Variants of a minibinder against a nuclear transport factor 2 family protein

The surface that the binder covered, on a nuclear transport factor 2 family protein, consisted mainly of one face of a helical stretch near the N-terminus and the strand running beside it, with loop residues at the rim. The binder was a helical miniprotein of 72 residues. All structures were computed, and every binding outcome was inferred from them rather than measured.

Target sequence: MDPQDEFLSWAGPALHAAEAALAVGDPSHRIAMWSHRDPVSLFGAVGVSATGWDRLEPTFRRVAARLAGGHDVTVELMASDVVGDMAYTAAVVRFVGTIDGGEPRPFALRATSVFRREDGEWKVIHEHTDFISPDTPTDS

Starting binder: SEEKMDEAAAEMLKIIDEMLAAGNSSNKILERYAEYLANKSKELKANGKEGISAKEFRELYGAALKELKRRQ

This is the structural model for those sequences.
């Protein structure tokens, strides 16, 4: 199987599961999907800029605690590549739910994820996300 | 069970056929199929059945990717 197809066959489902879980306040899929071996880093949409697993794990738990009621979760993988033991995805994530309470509303964000192969498994080592208007069209 | 896999594979072909005819990109079709698989797994569990495992999800998603590449 083409290495890019093999990566996407794993990454598509894994990213969707992690985003769907996070949207209902469950950080466990994201925590498992990330590398726990430094260096790792996060530029999060809610203003988080952090490095190191010791900082990121509690950050994922704090972010998850702010999210509830998530549904209609989609992850559109707009671009990806695999070069040796490194890979990236560029995606648009959409969901309906709440951040810090209130009425459910739609959200969209752009997500760039960087992956490193560790002991035969792909792990996330960096993510950069930002909110965009939920009405922003994608050209893919 | 084999039944859930056969149903998911048949739905794959239906989604691909319909969405390609409507002019959607492969990325949009894969997005829709992943959503279908997640919803199917939830439905199966709600009915007391075994959901779609991570391995099964990857196999079905990969089959969709291959089929889309074959058509394009």
């Amino acid at each position: 199987m083409d290495p890019q197809d093999e990566f996407l066959s794993w990454a598509g489902p894994a990213l969707h599961a992690a985003e769907a879980a996070l949207a209902v306040g469950d950080p466990s899929h994201r925590i498992a999907m990330w590398s726990h071996r430094d260096p790792v880093s996060l530029f999060g949409a809610v203003g988080v800029s952090a490095t190191g697993w010791d900082r990121l794990e509690p950050t994922f738990r704090r972010v998850a605690a702010r999210l509830a009621g998530g549904h209609d979760v989609t992850v559109e993988l707009m671009a990806s590549d695999v070069v040796g033991d490194m890979a990236y995805t560029a995606a648009v994530v959409r969901f309906v739910g709440t951040i810090d309470g209130g009425e459910p509303r739609p959200f969209a964000l752009r997500a760039t994820s960087v992956f490193r192969r560790e002991d035969g498994e792909w792990k996330v080592i960096h993510e950069h996300t930002d909110f965009i208007s939920p009405d922003t069209p994608t050209d893919s | 069970s084999e039944e859930k896999m056969d149903e998911a594979a048949a739905e794959m072909l239906k989604i691909i056929d319909e969405m390609l005819a409507a002019g959607n990109s492969s990325n949009k079709i894969l997005e829709r199929y992943a959503e279908y698989l997640a919803n199917k797994s939830k439905e199966l569990k709600a009915n007391g059945k075994e959901g779609i495992s991570a391995k099964e999800f990857r196999e079905l998603y990969g089959a969709a990717l291959k089929e889309l590449k074959r058509r394009q």

The starting design could not be placed on the target with confidence, so its side chains had no dependable contacts. Each trial was made on the best design so far and compared with it.

Trial 1. Asn27 to Ile and Glu31 to Tyr were made together in the binder's second helix, where neither old residue had an assignable partner. With these edits, the prediction was that the binder might well bind the target less avidly, and they were dropped. Both made the helix more hydrophobic, but the variant had no reliable placement either, so contacts could not explain the loss.

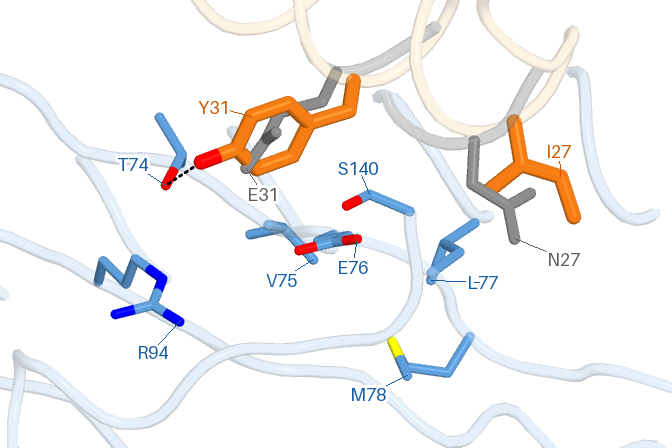
Glu31 to Tyr and Asn27 to Ile, with old side chains in gray, new ones in orange, and target residues Thr74 through Met78, Arg94 and Ser140 in blue. Dashes in these pictures mark polar contacts in a single prediction; the description keeps to bonds found in a majority of the models.

Trial 2. Lys28 to Arg in the binder's second helix was paired with Lys69 to Ala in its third, again with no known contacts. According to the prediction, the variant bound worse than the best design so far. Its position stayed uncertain, and the effect of reshaping one positive side chain could not be separated from that of removing the other.

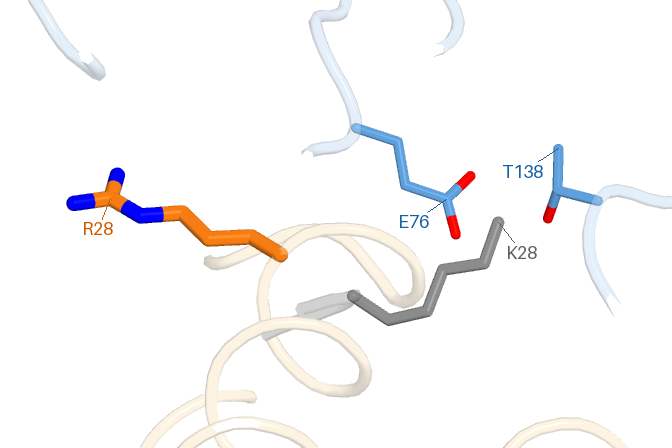
Lys28 to Arg, shown with target residues Glu76 and Thr138.

Trial 3. Leu65 to Tyr put a phenol ring on the binder's third helix, replacing a leucine whose partners were undefined. With the best design so far as the baseline, the edit lowered predicted affinity. No trustworthy pose emerged, though the ring may have been too bulky for this position.

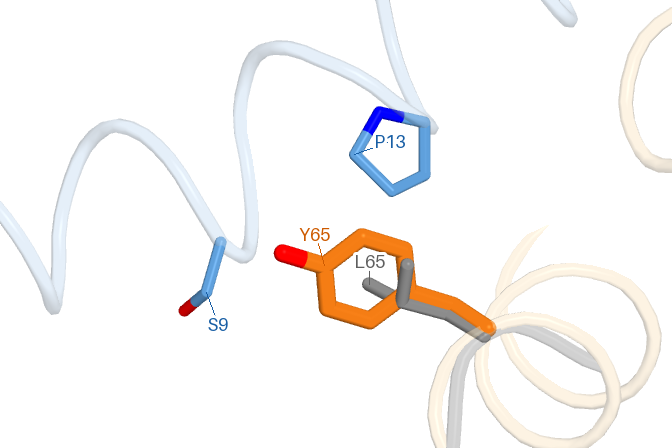
Leu65 to Tyr with target Ser9 and Pro13, the old binder superimposed on the new pose.

Trial 4. Arg58 to Ile exchanged a long, charged side chain on the binder's third helix, also without defined partners, for a branched hydrophobic one. In modelled binding, the advantage went to the best design so far. The variant found no settled position on the target, which left the cause open.

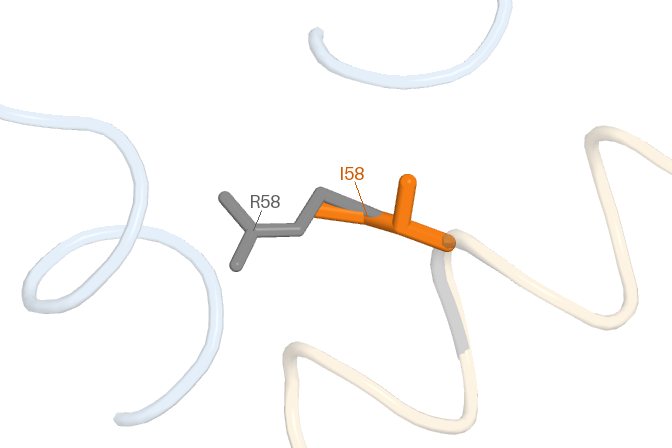
Arg58 to Ile, the old binder superimposed on the new pose, with no target residue near enough to draw.

Trial 5. Ala8 to Val enlarged a side chain in the binder's first helix, and Tyr61 to Phe removed a hydroxyl from its third; neither old residue had dependable contacts. Together the edits disfavored binding in the calculation. The complex remained poorly defined, and neither edit could be blamed alone.

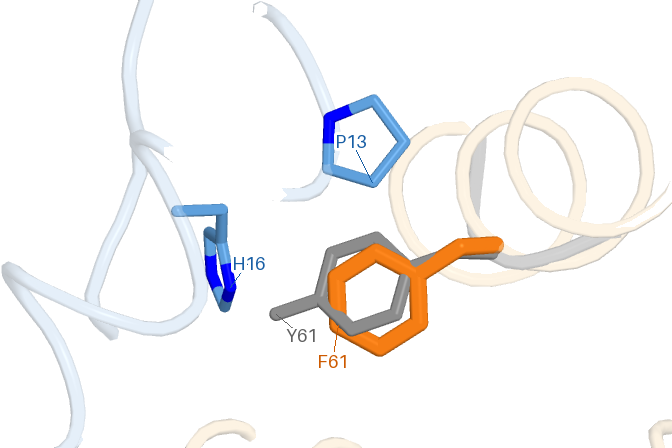
Tyr61 to Phe with target Pro13 and His16, the old binder overlaid on the new pose.

Trial 6. Ala34 to Arg in the binder's second helix came with Tyr61 to Leu in its third, both at positions with unassigned partners. Predicted binding strength seemed lower than for the best design so far, which was still the start. There was again no credible interface from which to read a reason.

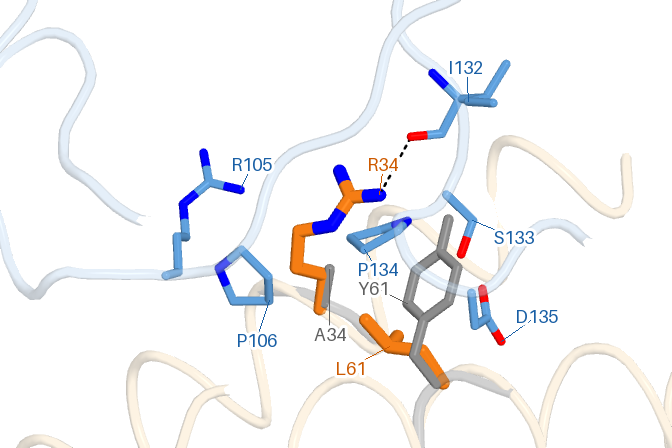
Tyr61 to Leu and Ala34 to Arg with target Arg105, Pro106 and Ile132 through Asp135, the old binder overlaid on the new pose.

Trial 7. Phe57 to Gln replaced an aromatic ring of unknown contacts on the binder's third helix with a flexible amide. With this edit, the binder was predicted to bind far more avidly, and the variant became the best design so far. It now had a well-defined pose, in which Gln57 rested against target Pro13 and the third helix followed the target's N-terminal helix. Perhaps the rigid phenyl ring had obstructed that approach, whereas the slimmer glutamine could lie against the proline.

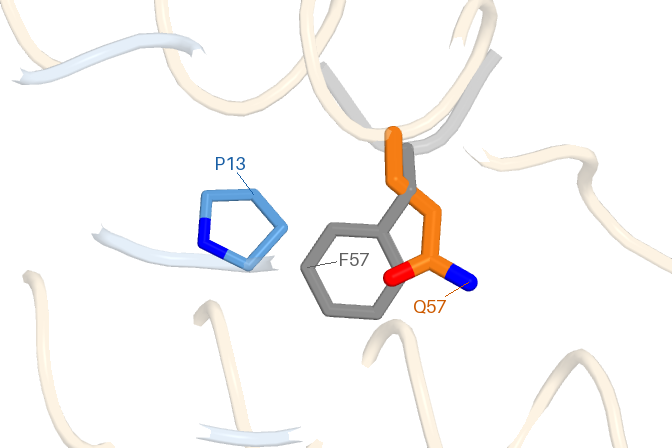
Phe57 to Gln, shown with target Pro13.

Trial 8. Ser25 to Asn altered a binder loop residue that hydrogen-bonded to Ser140, the target's last residue. According to the prediction, the variant bound about as well as the best design so far, and it was not kept. Asparagine made a hydrogen bond to the same partner, so either small polar side chain apparently served.

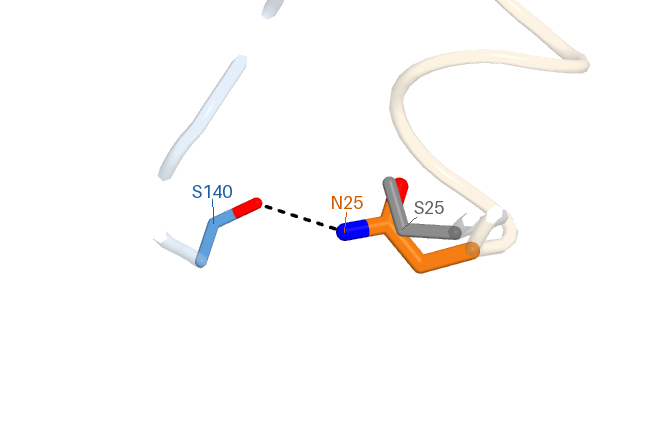
Ser25 to Asn, shown with target Ser140.

Trial 9. Gln57 to Thr and Tyr61 to Ser shortened side chains a turn apart on the binder's third helix. Gln57 had touched target Pro13, while Tyr61 had lain across target Leu8, Ser9, Gly12 and Pro13. Relative to the best design so far, the pair sharply lowered computed affinity, and the pose became unreliable. Glycine leaves a hollow on a helix that a flat ring can cover and serine cannot, so losing the tyrosine was a plausible cause, although the threonine may also have contributed.

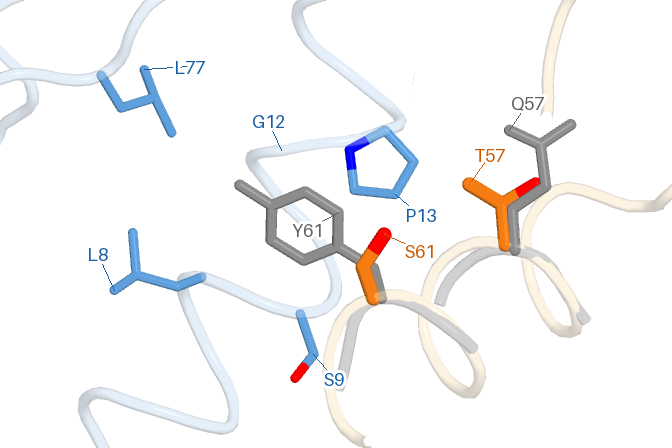
Tyr61 to Ser and Gln57 to Thr with target Leu8, Ser9, Gly12, Pro13 and Leu77, the variant superimposed on the earlier pose.

Trial 10. Leu65 to Trp enlarged a binder side chain that sat against target Leu8 and Ser9. In predicted binding, the best design so far held a large advantage, and the variant could no longer be placed with confidence. Tyrosine had also fared worse here in trial 3, which suggested room for an aliphatic side chain but not for a large ring.

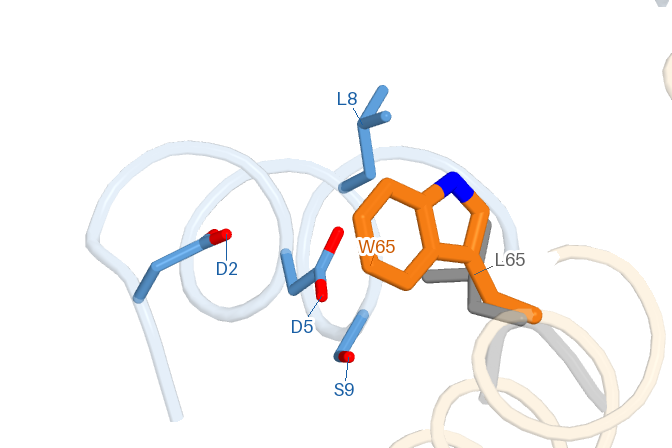
Leu65 to Trp with target Asp2, Asp5, Leu8 and Ser9, the variant superimposed on the earlier pose.

Trial 11. Lys28 to Tyr and Lys69 to Tyr replaced two of the binder's positive charges with rings. Lys28 had leaned on target Glu76, forming a salt bridge with it and a hydrogen bond to target Thr138, while Lys69 had made salt bridges to target Asp2 and Asp5. These edits within the binding region strongly disfavored modelled binding and left no dependable pose. Lost charge pairing or added bulk could have been responsible, at either position.

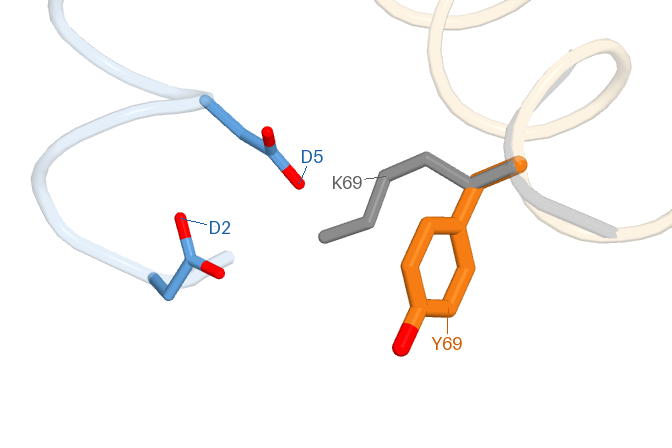
Lys69 to Tyr with target Asp2 and Asp5, the variant overlaid on the earlier pose.

Trial 12. Lys69 to Asp, made alone, reversed the charge of the binder residue paired with target Asp2 and Asp5. Computed binding strength seemed far lower than for the best design so far, and the binder lost its defined placement. The likely reason was that a carboxylate facing this acidic patch turned attraction into repulsion.

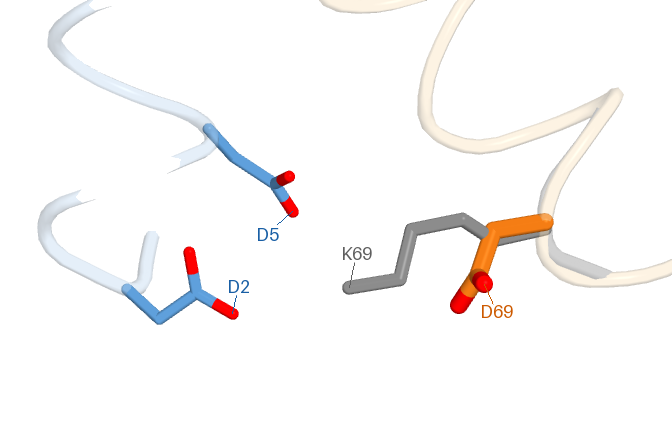
Lys69 to Asp with target Asp2 and Asp5, the variant overlaid on the earlier pose.

Trial 13. Ala38 to Tyr enlarged a residue on the binder's second helix that had only grazed target His16. With this edit, the model suggested that the binder might well bind more avidly, and it was carried forward alongside Gln57. The tyrosine lay against target His16, Ala17 and Ala20, and binder Glu35 also came into contact with His16. The ring probably covered a low, nonpolar patch, formed by the target's alanines, that a methyl group could not reach.

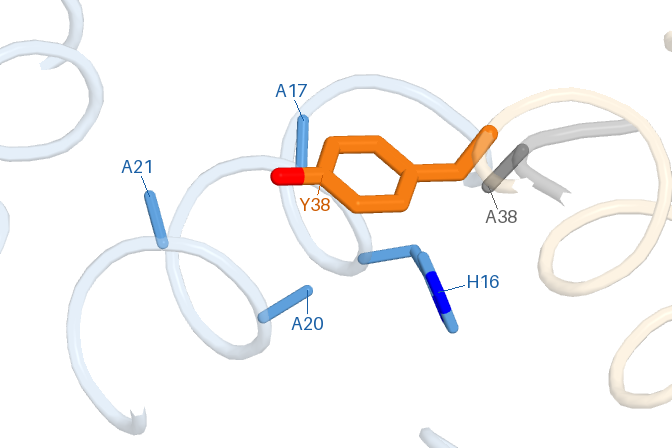
Ala38 to Tyr, shown with target His16, Ala17, Ala20 and Ala21.

Trial 14. Arg58 to Ala trimmed a binder side chain that formed a salt bridge with target Glu6 and ran along target Ser9 and Trp10. The variant was predicted to bind much like the best design so far, so arginine stayed. Alanine only brushed target Ser9, Trp10 and Pro13, and binder Leu65 lost its contact with Ser9. The arginine's contacts apparently added little net benefit, so the loss in trial 4 may have reflected isoleucine's branched shape or the different background.

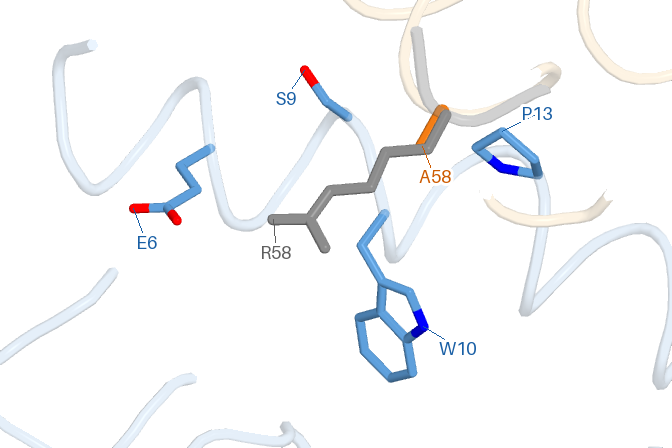
Arg58 to Ala, shown with target Glu6, Ser9, Trp10 and Pro13.

Trial 15. Tyr38 to Trp widened the binder ring that covered target His16, Ala17 and Ala20. Against the best design so far, the edit kept expected affinity near baseline, and tyrosine was retained. Tryptophan held the same contacts and also reached target His29. Either ring seemed sufficient for the patch, with no evident reward for the extra reach.

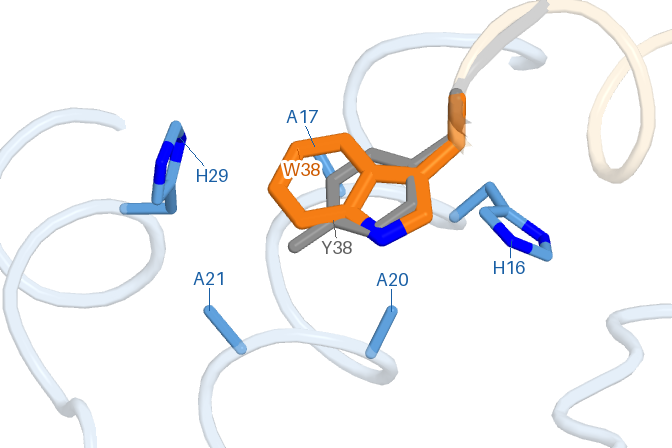
Tyr38 to Trp, shown with target His16, Ala17, Ala20, Ala21 and His29.

Trial 16. Glu35 to Ser removed a binder carboxylate whose side chain touched target His16 but sat near the like charge of target Asp72. In predicted binding, the comparison with the best design so far was roughly a tie, and the edit was set aside. Serine made only glancing contact with target His16 and Val73, while binder Lys28 picked up a hydrogen bond to target Thr138. Reduced repulsion and lost packing may have cancelled.

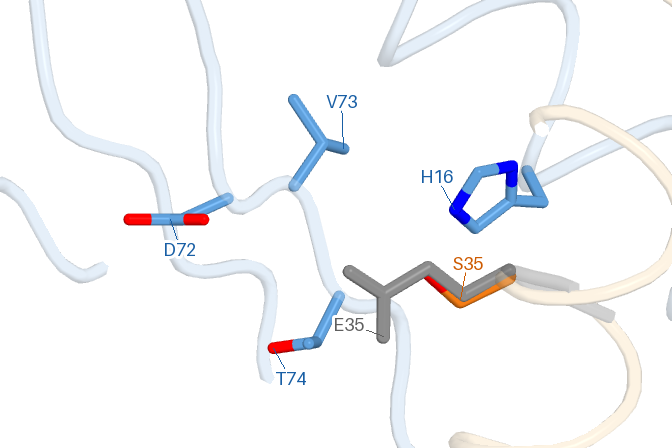
Glu35 to Ser, shown with target His16, Asp72, Val73 and Thr74.

Trial 17. Glu31 to Gly and Arg58 to Lys were made together. Binder Glu31 had lain along target Thr74, Val75 and Glu76, hydrogen-bonding to Thr74 but bringing its charge close to Glu76; binder Arg58 had engaged target Glu6, Ser9 and Trp10. The pair favored binding in the prediction and was kept. Lysine preserved the arginine's salt bridge and packing, glycine just skimmed Val75, and binder Asn27 settled against Glu76. Binder Lys28 and Lys69 lost their salt bridges to target Glu76 and Asp2, respectively, and binder Leu65 lost touch with Ser9. Relief of repulsion or crowding at the strand may have outweighed those losses, but neither edit was tested alone.

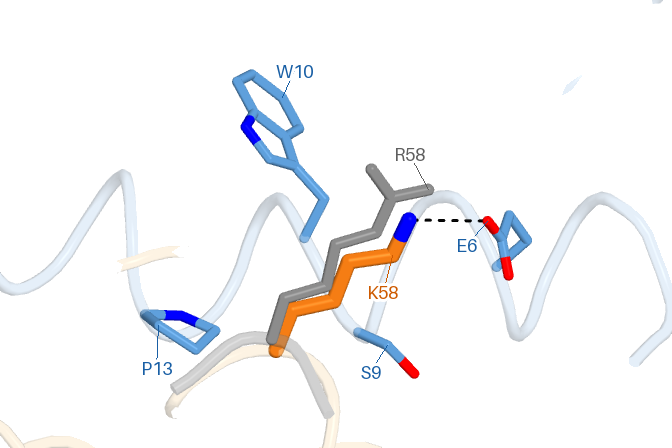
Arg58 to Lys, shown with target Glu6, Ser9, Trp10 and Pro13.

The best design overall came from trial 17 and carried Glu31 to Gly, Ala38 to Tyr, Phe57 to Gln and Arg58 to Lys. It was predicted to bind far better than the start, with a confidently modelled interface.

Final binder: SEEKMDEAAAEMLKIIDEMLAAGNSSNKILGRYAEYLYNKSKELKANGKEGISAKEQKELYGAALKELKRRQ

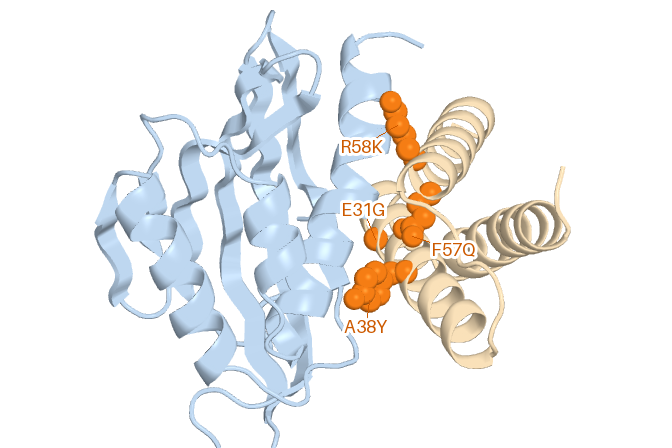
The whole final complex, with the target in pale blue, the binder in pale orange, and side chains that differ from the start as orange spheres.

The predictions favored a binder whose third helix fitted closely along the target's N-terminal helix. That meant glutamine rather than phenylalanine at 57 against target Pro13, leucine at 65 against target Asp5 and Leu8, and lysine at 69 facing Asp5. Binder Tyr61 covered the surface around target Gly12, and every variant replacing it fared worse, though always with a second edit. Position 58 was more permissive: alanine matched arginine, and lysine served in the final design.

On the binder's second helix, the predictions favored an aromatic ring at 38, tyrosine or tryptophan, over target His16, Ala17 and Ala20, with binder Ala34 and Glu35 also meeting His16. Binder Asn27 and Lys28 lay against the target strand at Glu76, where a small, uncharged residue at 31 was tentatively preferred. The changes to avoid, by these calculations, were large rings at 57 or 65, a negative charge at 69, shortening 57 and 61 together, and exchanging the lysines at both 28 and 69 for tyrosine.